Tuning a minibinder against Methanococcus voltae superoxide dismutase

The target was a protein listed as superoxide dismutase from Methanococcus voltae, or possibly one domain of it. Its binding site was a surface rich in aromatic side chains, formed by a helix and neighbouring strands and loops.

Target sequence: MKILAVGKDIKPMDFETNPEKMQKTLNDEFIHFWEGYKSDFVREFYFRMDNKGAVLILEADSVEEAELEINKLPLVKEGYIEFELIPLGYFKPFENLIPKE

Starting minibinder, 89 residues: SKIAKLAEELIELMKKEDSSLDEVLAALDKIASEEPSAEDKAEKPKIAQSIYEAAFQYGLPNLIKAGGSKAFTDEDFKKFLKAMNKALQ

Modelled complex:
């Protein structure tokens, strides 16, 4: 199923207090993102033009499975970002897509 | 500072939708090869933040999406990540 993931910044990244730890977290984020893209878990990826966060199109068997995979992202685990997960269905115009008798 | 200027050049390159992996790798190598001044060392956290932000927003996404007939591979990703680490460590 397709799932819309809307990213939200929760706390600012901190390159001042422990830059080596922040750099490792971001490197691991790159690795997890790349693995998700290769596995088709992450089908599409965008960054909002208003700079408020990432938007992903995910492919998973359920929202619960997508949550488990999203929670493995280092920036999510460390509380820098969150994603709202919105399952997507077929396009359902109002009652009129089915031919009238 | 000289590393800050090289970082600005890298970031502008990353923002270009048609930049190649080879161009990005060369720009990262210039940063990695530069002997840092005391000013460069003091500015390093800010420089690293700017480079990582550009890499997430533009650099890696543009490299992945740029390949009409050329797909971005595991080898390409490993080269990119290795070059980032070398330039910022």
């Amino acid at each position: 199923m397709k799932i819309l993931a809307v990213g939200k910044d929760i706390k600012p990244m901190d390159f001042e207090t422990n830059p080596e730890k922040m750099q490792k977290t971001l490197n691991d984020e790159f690795i997890h993102f790349w693995e998700g893209y290769k596995s088709d878990f992450v089908r599409e990826f965008y960054f909002r033009m208003d700079n408020k966060g990432a938007v992903l199109i995910l492919e998973a068997d359920s929202v619960e499975e997508a949550e488990l995979e999203i929670n493995k992202l280092p920036l999510v685990k460390e509380g820098y970002i969150e994603f709202e997960l919105i399952p997507l269905g077929y396009f359902k115009p109002f009652e009129n897509l089915i031919p009238k008798e | 500072s000289k590393i800050a200027k090289l970082a600005e050049e890298l970031i502008e390159l990353m923002k270009k939708e048609d930049s190649s992996l080879d161009e990005v790798l060369a720009a990262l190598d210039k940063i990695a090869s530069e002997e840092p001044s005391a000013e460069d060392k003091a500015e390093k956290p800010k420089i690293a933040q700017s480079i990582y932000e550009a890499a997430f927003q533009y650099g890696l996404p543009n490299l992945i999406k740029a390949g009409g007939s050329k797909a971005f591979t595991d080898e390409d990703f490993k080269k990119f990540l290795k070059a980032m680490n070398k330039a910022l460590q």

The binder met this site mainly through its third and fourth helices and the loop between them. Helix 3 ran from target Phe15 past Phe30 to the strand residues Phe45 and Phe47, while helix 4 lay against target Asn27, Phe30, Ile31 and Trp34. Each round tested changes on the best design so far, called the template. Every structure and every effect on binding described here was computed, not measured.

1. The first round changed binder Phe56 to Asn in helix 3 and Phe77 to Leu in helix 4. Phe56 had rested against target Leu26, Glu29 and Phe30, and Phe77 against target Phe30, Ile31 and Trp34. Computed binding went down, and the starting design remained the template. Asn56 touched only Phe30, while Leu77 kept Ile31 and Trp34 but lost Phe30. Thinner coverage of the target helix probably caused the decline, though either change could have been responsible.

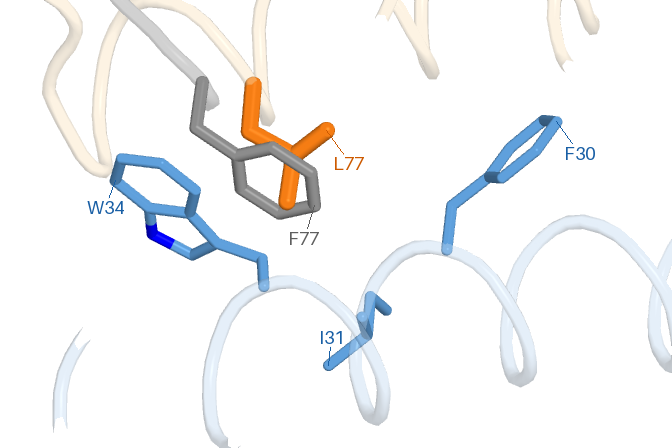
Binder Phe77 to Leu, with the old side chain in gray, the new one in orange, and target Phe30, Ile31 and Trp34 in blue. In every panel, a dashed line is a polar contact in that particular model; the text goes by what most predictions agree on, which may be fewer bonds.

2. Binder Tyr52 to Asn was paired with Phe77 to Tyr. From helix 3, Tyr52 had contacted target Phe15, Gln23, Leu26 and Phe30 and hydrogen-bonded to Asn27; Phe77 had its contacts with Phe30, Ile31 and Trp34. The result was a much poorer predicted binder and was dropped. Asn52 managed only a hydrogen bond to Gln23 and contact with Leu26. Tyr77 bonded to the Phe30 backbone but lost Ile31. Elsewhere, binder Lys70 gained a salt bridge to target Asp40, and binder Phe80 left Phe30. Removing the broad ring at position 52 was a plausible cause, but the pairing left this unproven.

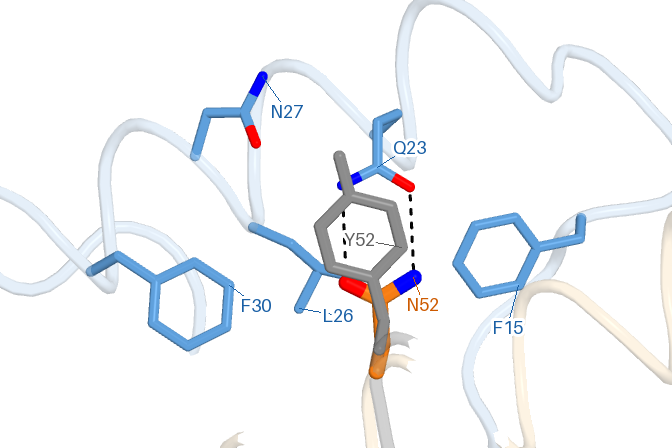
Binder Tyr52 to Asn beside target Phe15, Gln23, Leu26, Asn27 and Phe30.

3. In helix 3, binder Pro61, which leaned on target Phe45, was changed to Asp. Computed binding fell sharply, so proline stayed. Asp61 still touched Phe45, while binder Leu60 gained target Phe33 and binder Phe80 lost target Phe30. The likely cost was stripping water from a carboxylate to place it against a nonpolar ring.

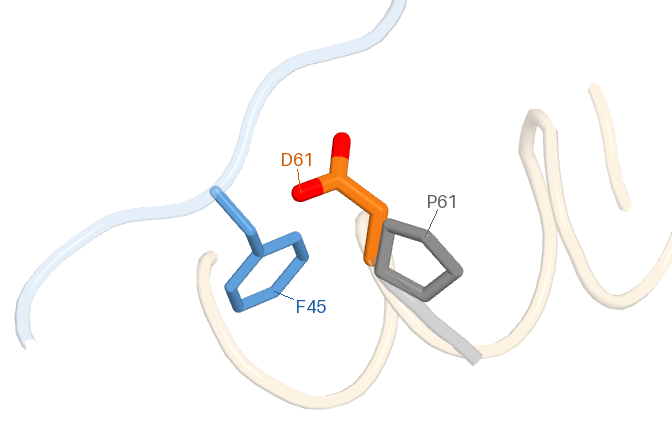
Binder Pro61 to Asp next to target Phe45.

4. Binder Phe72 to Ile altered a loop residue that lay against target Trp34. This was expected to hurt binding and was not kept. Ile72 still met Trp34, but binder Lys65 lost its hold on target Phe45, and binder Phe56 lost target Leu26. The flat ring may have seated the loop in a way that supported contacts farther along the interface.

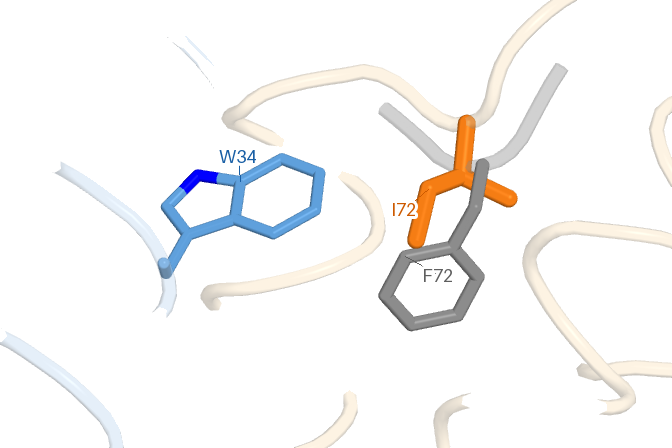
Binder Phe72 to Ile next to target Trp34.

5. The neighbouring loop residue, binder Thr73, only grazed target Trp34 and was changed to Ser. Computed binding stayed about level, and the template kept threonine. Serine made the same glancing contact, suggesting that the missing methyl group had contributed little.

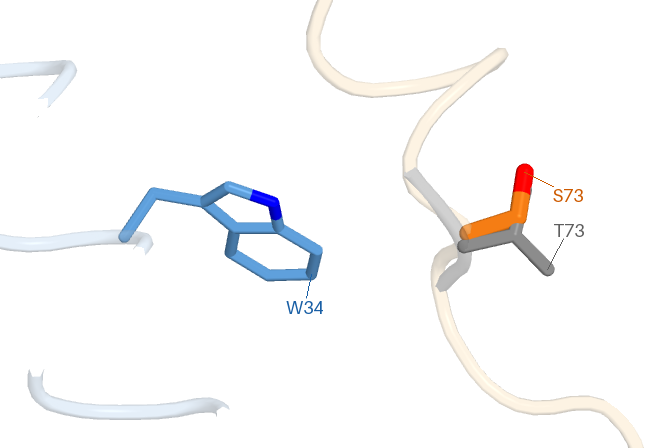
Binder Thr73 to Ser near target Trp34.

6. Binder Phe56 to Met replaced the ring that touched target Leu26, Glu29 and Phe30. Computed binding went up, and this variant became the template. Met56 retained Leu26 and Phe30, gave up Glu29 and reached target Met13, although binder Phe80 lost its packing against Phe30. A long, flexible side chain probably fitted this space better than a rigid ring.

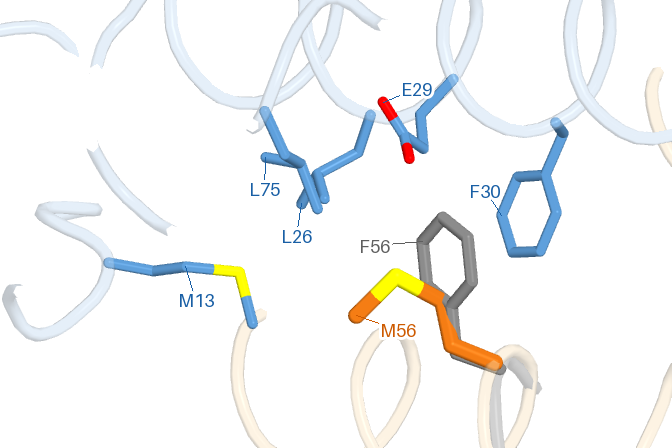
Binder Phe56 to Met among target Met13, Leu26, Glu29, Phe30 and Leu75.

7. Binder Lys78 to Glu reversed a charge on helix 4, at a position with no lasting target contact. The change was expected to make little difference and was left out. Glu78 also stayed clear of the target, which probably explained why either charge was tolerated.

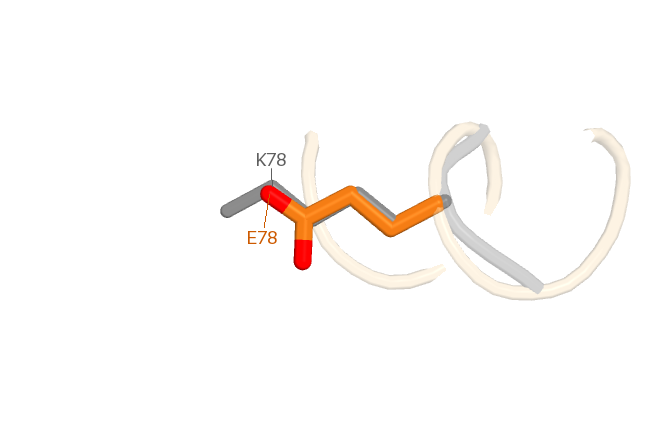
Binder Lys78 to Glu, with no target residue near enough to show.

8. This round combined binder Tyr52 to His with Gln57 to Val, both in helix 3. In the template, Tyr52 lay among target Phe15, Gln23, Leu26 and Phe30 and hydrogen-bonded to Gln23 and Asn27. Gln57 touched target Phe47 and bonded to Asn51. The pair made a poorer predicted binder and was discarded. His52 kept only Phe15 and Leu26, and Val57 only Phe47. Lost hydrogen bonds at either position, or the smaller ring's reduced packing, could have accounted for the decline.

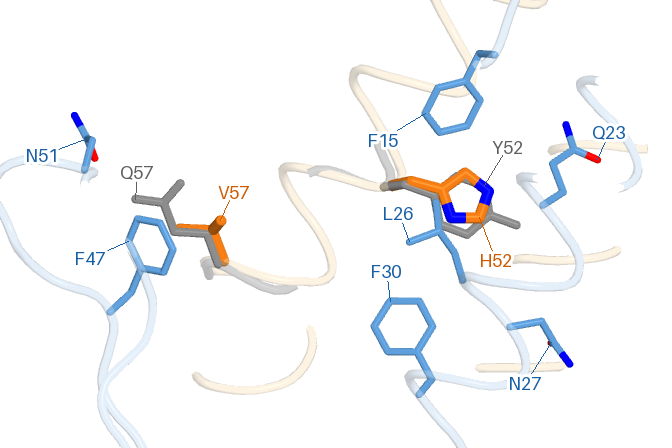
Binder Tyr52 to His and Gln57 to Val, with target Phe15, Gln23, Leu26, Asn27, Phe30, Phe47 and Asn51.

9. Binder Ile11 to Val was tried with Met56 to Arg. Ile11, in helix 1, had no persistent target contact, whereas Met56 touched target Met13, Leu26 and Phe30. Together they gave a better predicted binder, and both entered the template. Arg56 stayed against Phe30 and formed a salt bridge with target Asp9, and binder Asn85 gained a hydrogen bond to target Gln23. Val11 remained off the interface. Arginine's long nonpolar stem and charged tip offered the likelier explanation, although neither change was tested alone.

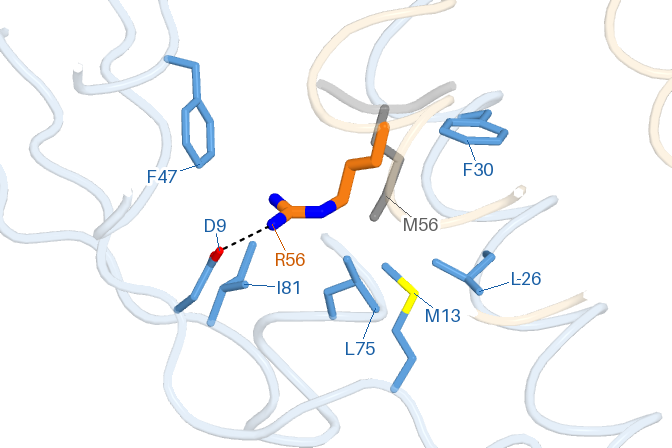
Binder Met56 to Arg among target Asp9, Met13, Leu26, Phe30, Phe47, Leu75 and Ile81.

10. Binder Tyr52 to Lys came with Ile64 to Gln, both in helix 3. Tyr52 had spanned target Phe15, Gln23, Leu26 and Phe30 while bonding to Asn27, and Ile64 had sat among target Trp34, Tyr37 and Phe45. Computed binding went down steeply, leaving the template unchanged. The variant could not be placed reliably on the target, so its contacts were unknown. Putting polar side chains into both aromatic patches may have removed too much hydrophobic packing.

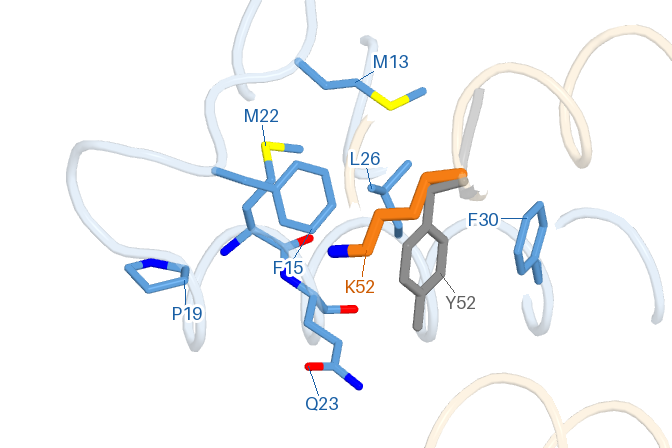
Binder Tyr52 to Lys, superimposed on the template's pose, with target residues including Phe15, Gln23, Leu26 and Phe30.

11. Binder Ile64 to Leu moved a branch in the side chain between target Trp34, Tyr37 and Phe45. The swap was expected to hurt, and isoleucine was retained. Leu64 kept those neighbours and added target Phe33, while binder Ala55 lost target Phe30. The contacts did not clearly explain the result; leucine's shape may have nudged helix 3 out of its best fit.

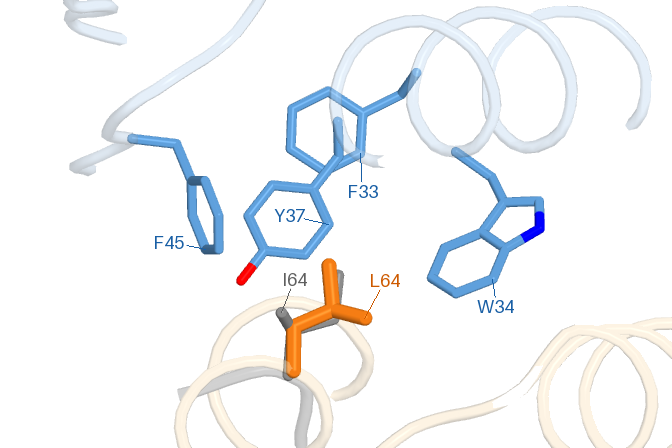
Binder Ile64 to Leu among target Phe33, Trp34, Tyr37 and Phe45.

12. Binder Lys65 to Ile in helix 3 was combined with Phe80 to Tyr in helix 4. Lys65 had lain along target Phe45 and hydrogen-bonded to its backbone, while Phe80 only brushed target Phe30. This far poorer predicted binder was set aside. Ile65 still touched Phe45 but could not supply the hydrogen bond, and Tyr80 had no consistent target contact. The lost bond may have mattered, as may a new hydroxyl disturbing the binder's own packing.

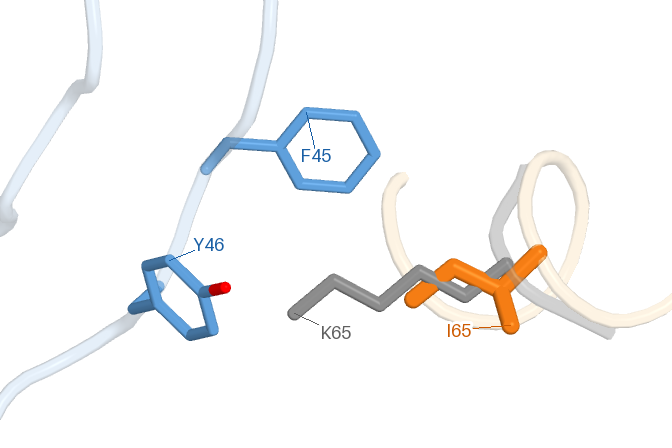
Binder Lys65 to Ile beside target Phe45 and Tyr46.

13. Binder Gln57, which rested on target Phe47, was changed to Arg. Computed binding hardly moved, and glutamine stayed. Arg57 kept Phe47 and formed a salt bridge with target Asp9, and binder Arg56 gained target Met13. However, binder Tyr52 lost its bond to target Asn27, and binder Ala55 lost target Phe30. Gains and losses may have cancelled, or Asp9, already paired with Arg56, may have had little more to offer.

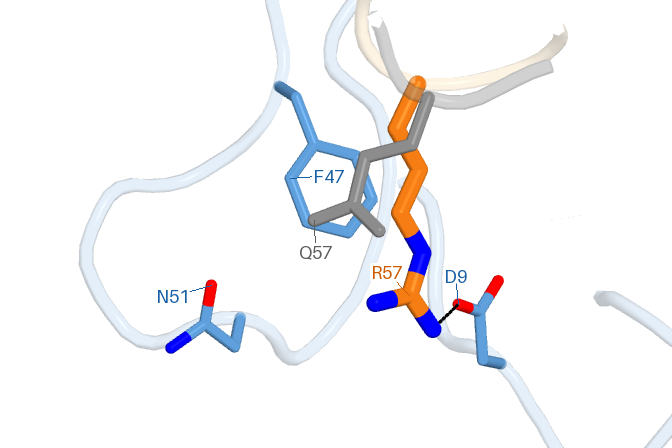
Binder Gln57 to Arg near target Asp9, Phe47 and Asn51.

14. Binder Phe77 to Met replaced the ring lying against target Phe30, Ile31 and Trp34. The change was expected to help and was carried into the template. Met77 kept Phe30 and Trp34 but lost Ile31. Binder Phe80 now settled against Phe30, and binder Tyr52 against target Asn27. Binder Asp74 lost packing with target Lys38, though not their salt bridge, and came near the like-charged target Glu35. Methionine's flexibility perhaps let the surrounding residues fit closely enough to outweigh these costs.

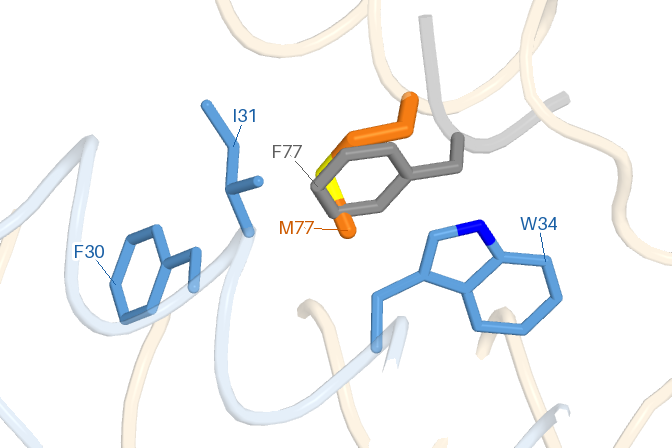
Binder Phe77 to Met beside target Phe30, Ile31 and Trp34.

15. Binder Leu60 to Arg in helix 3 accompanied Phe72 to Tyr in the loop. Leu60 had touched target Phe30, and Phe72 target Trp34. Computed binding went far down, and neither change was kept. Arg60 lay against target Phe33 and Phe45 with no salt bridge, and Tyr72 scarcely reached Trp34. Binder Arg56 traded Phe30 for target Met13, and binder Lys65 came away from Phe45. An unpaired charge among aromatic rings was a likely liability, though the loosened loop contact could also have contributed.

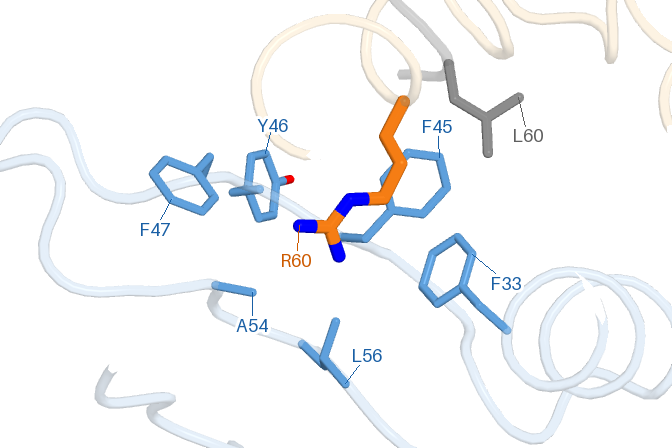
Binder Leu60 to Arg, with the template superimposed on the variant's pose, near target Phe33, Phe45, Tyr46 and Phe47.

16. Binder Tyr52 to Arg was tested alone. The tyrosine had contacted target Phe15, Gln23, Leu26, Asn27 and Phe30, with hydrogen bonds to Gln23 and Asn27. The change was expected to hurt badly, so tyrosine remained. Arg52 kept Phe15, Leu26 and the Gln23 bond but lost Asn27 and Phe30. Binder Pro45 and Ala48 also parted from target Phe15, and Pro45 from target Glu16. This suggested that the tyrosine anchored that whole end of helix 3.

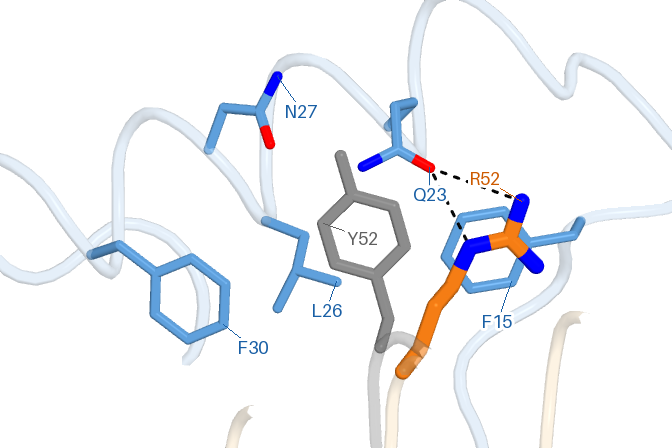
Binder Tyr52 to Arg beside target Phe15, Gln23, Leu26, Asn27 and Phe30.

The best design was the template from round 14, which differed from the start by Ile11 to Val, Phe56 to Arg and Phe77 to Met. It was a far better predicted binder than the starting design, with a confidently modelled interface.

Final sequence: SKIAKLAEELVELMKKEDSSLDEVLAALDKIASEEPSAEDKAEKPKIAQSIYEAARQYGLPNLIKAGGSKAFTDEDMKKFLKAMNKALQ

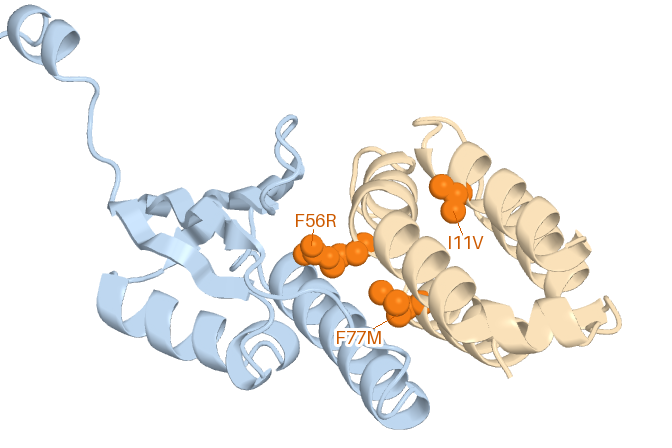
The final complex, with the target in pale blue, the binder in pale orange and the changed side chains as orange spheres.

Overall, the predictions favored a binder that covered target Phe15, Phe30, Trp34 and Phe45 with well-fitted, largely nonpolar side chains. At binder position 52 they favored tyrosine, which combined broad packing with hydrogen bonding; every variant lacking it fared worse, though only arginine was tested alone. Single changes also supported Pro61 over Asp, Ile64 over Leu and Phe72 over Ile. Support for binder Leu60, and for Lys65 with its bond to the target backbone, came only from paired changes.

At binder positions 56 and 77, the predictions preferred long, flexible side chains to phenylalanine: methionine at 77, and at 56 methionine or, apparently better, an arginine reaching target Asp9. Positions 73 and 78 were indifferent to the changes tried, and another arginine at 57 brought no clear gain. The changes to avoid, by these predictions, were those that set unpaired charges or short polar side chains against the target's aromatic rings, or that reshaped a well-seated hydrophobic residue such as binder Ile64 or Phe72.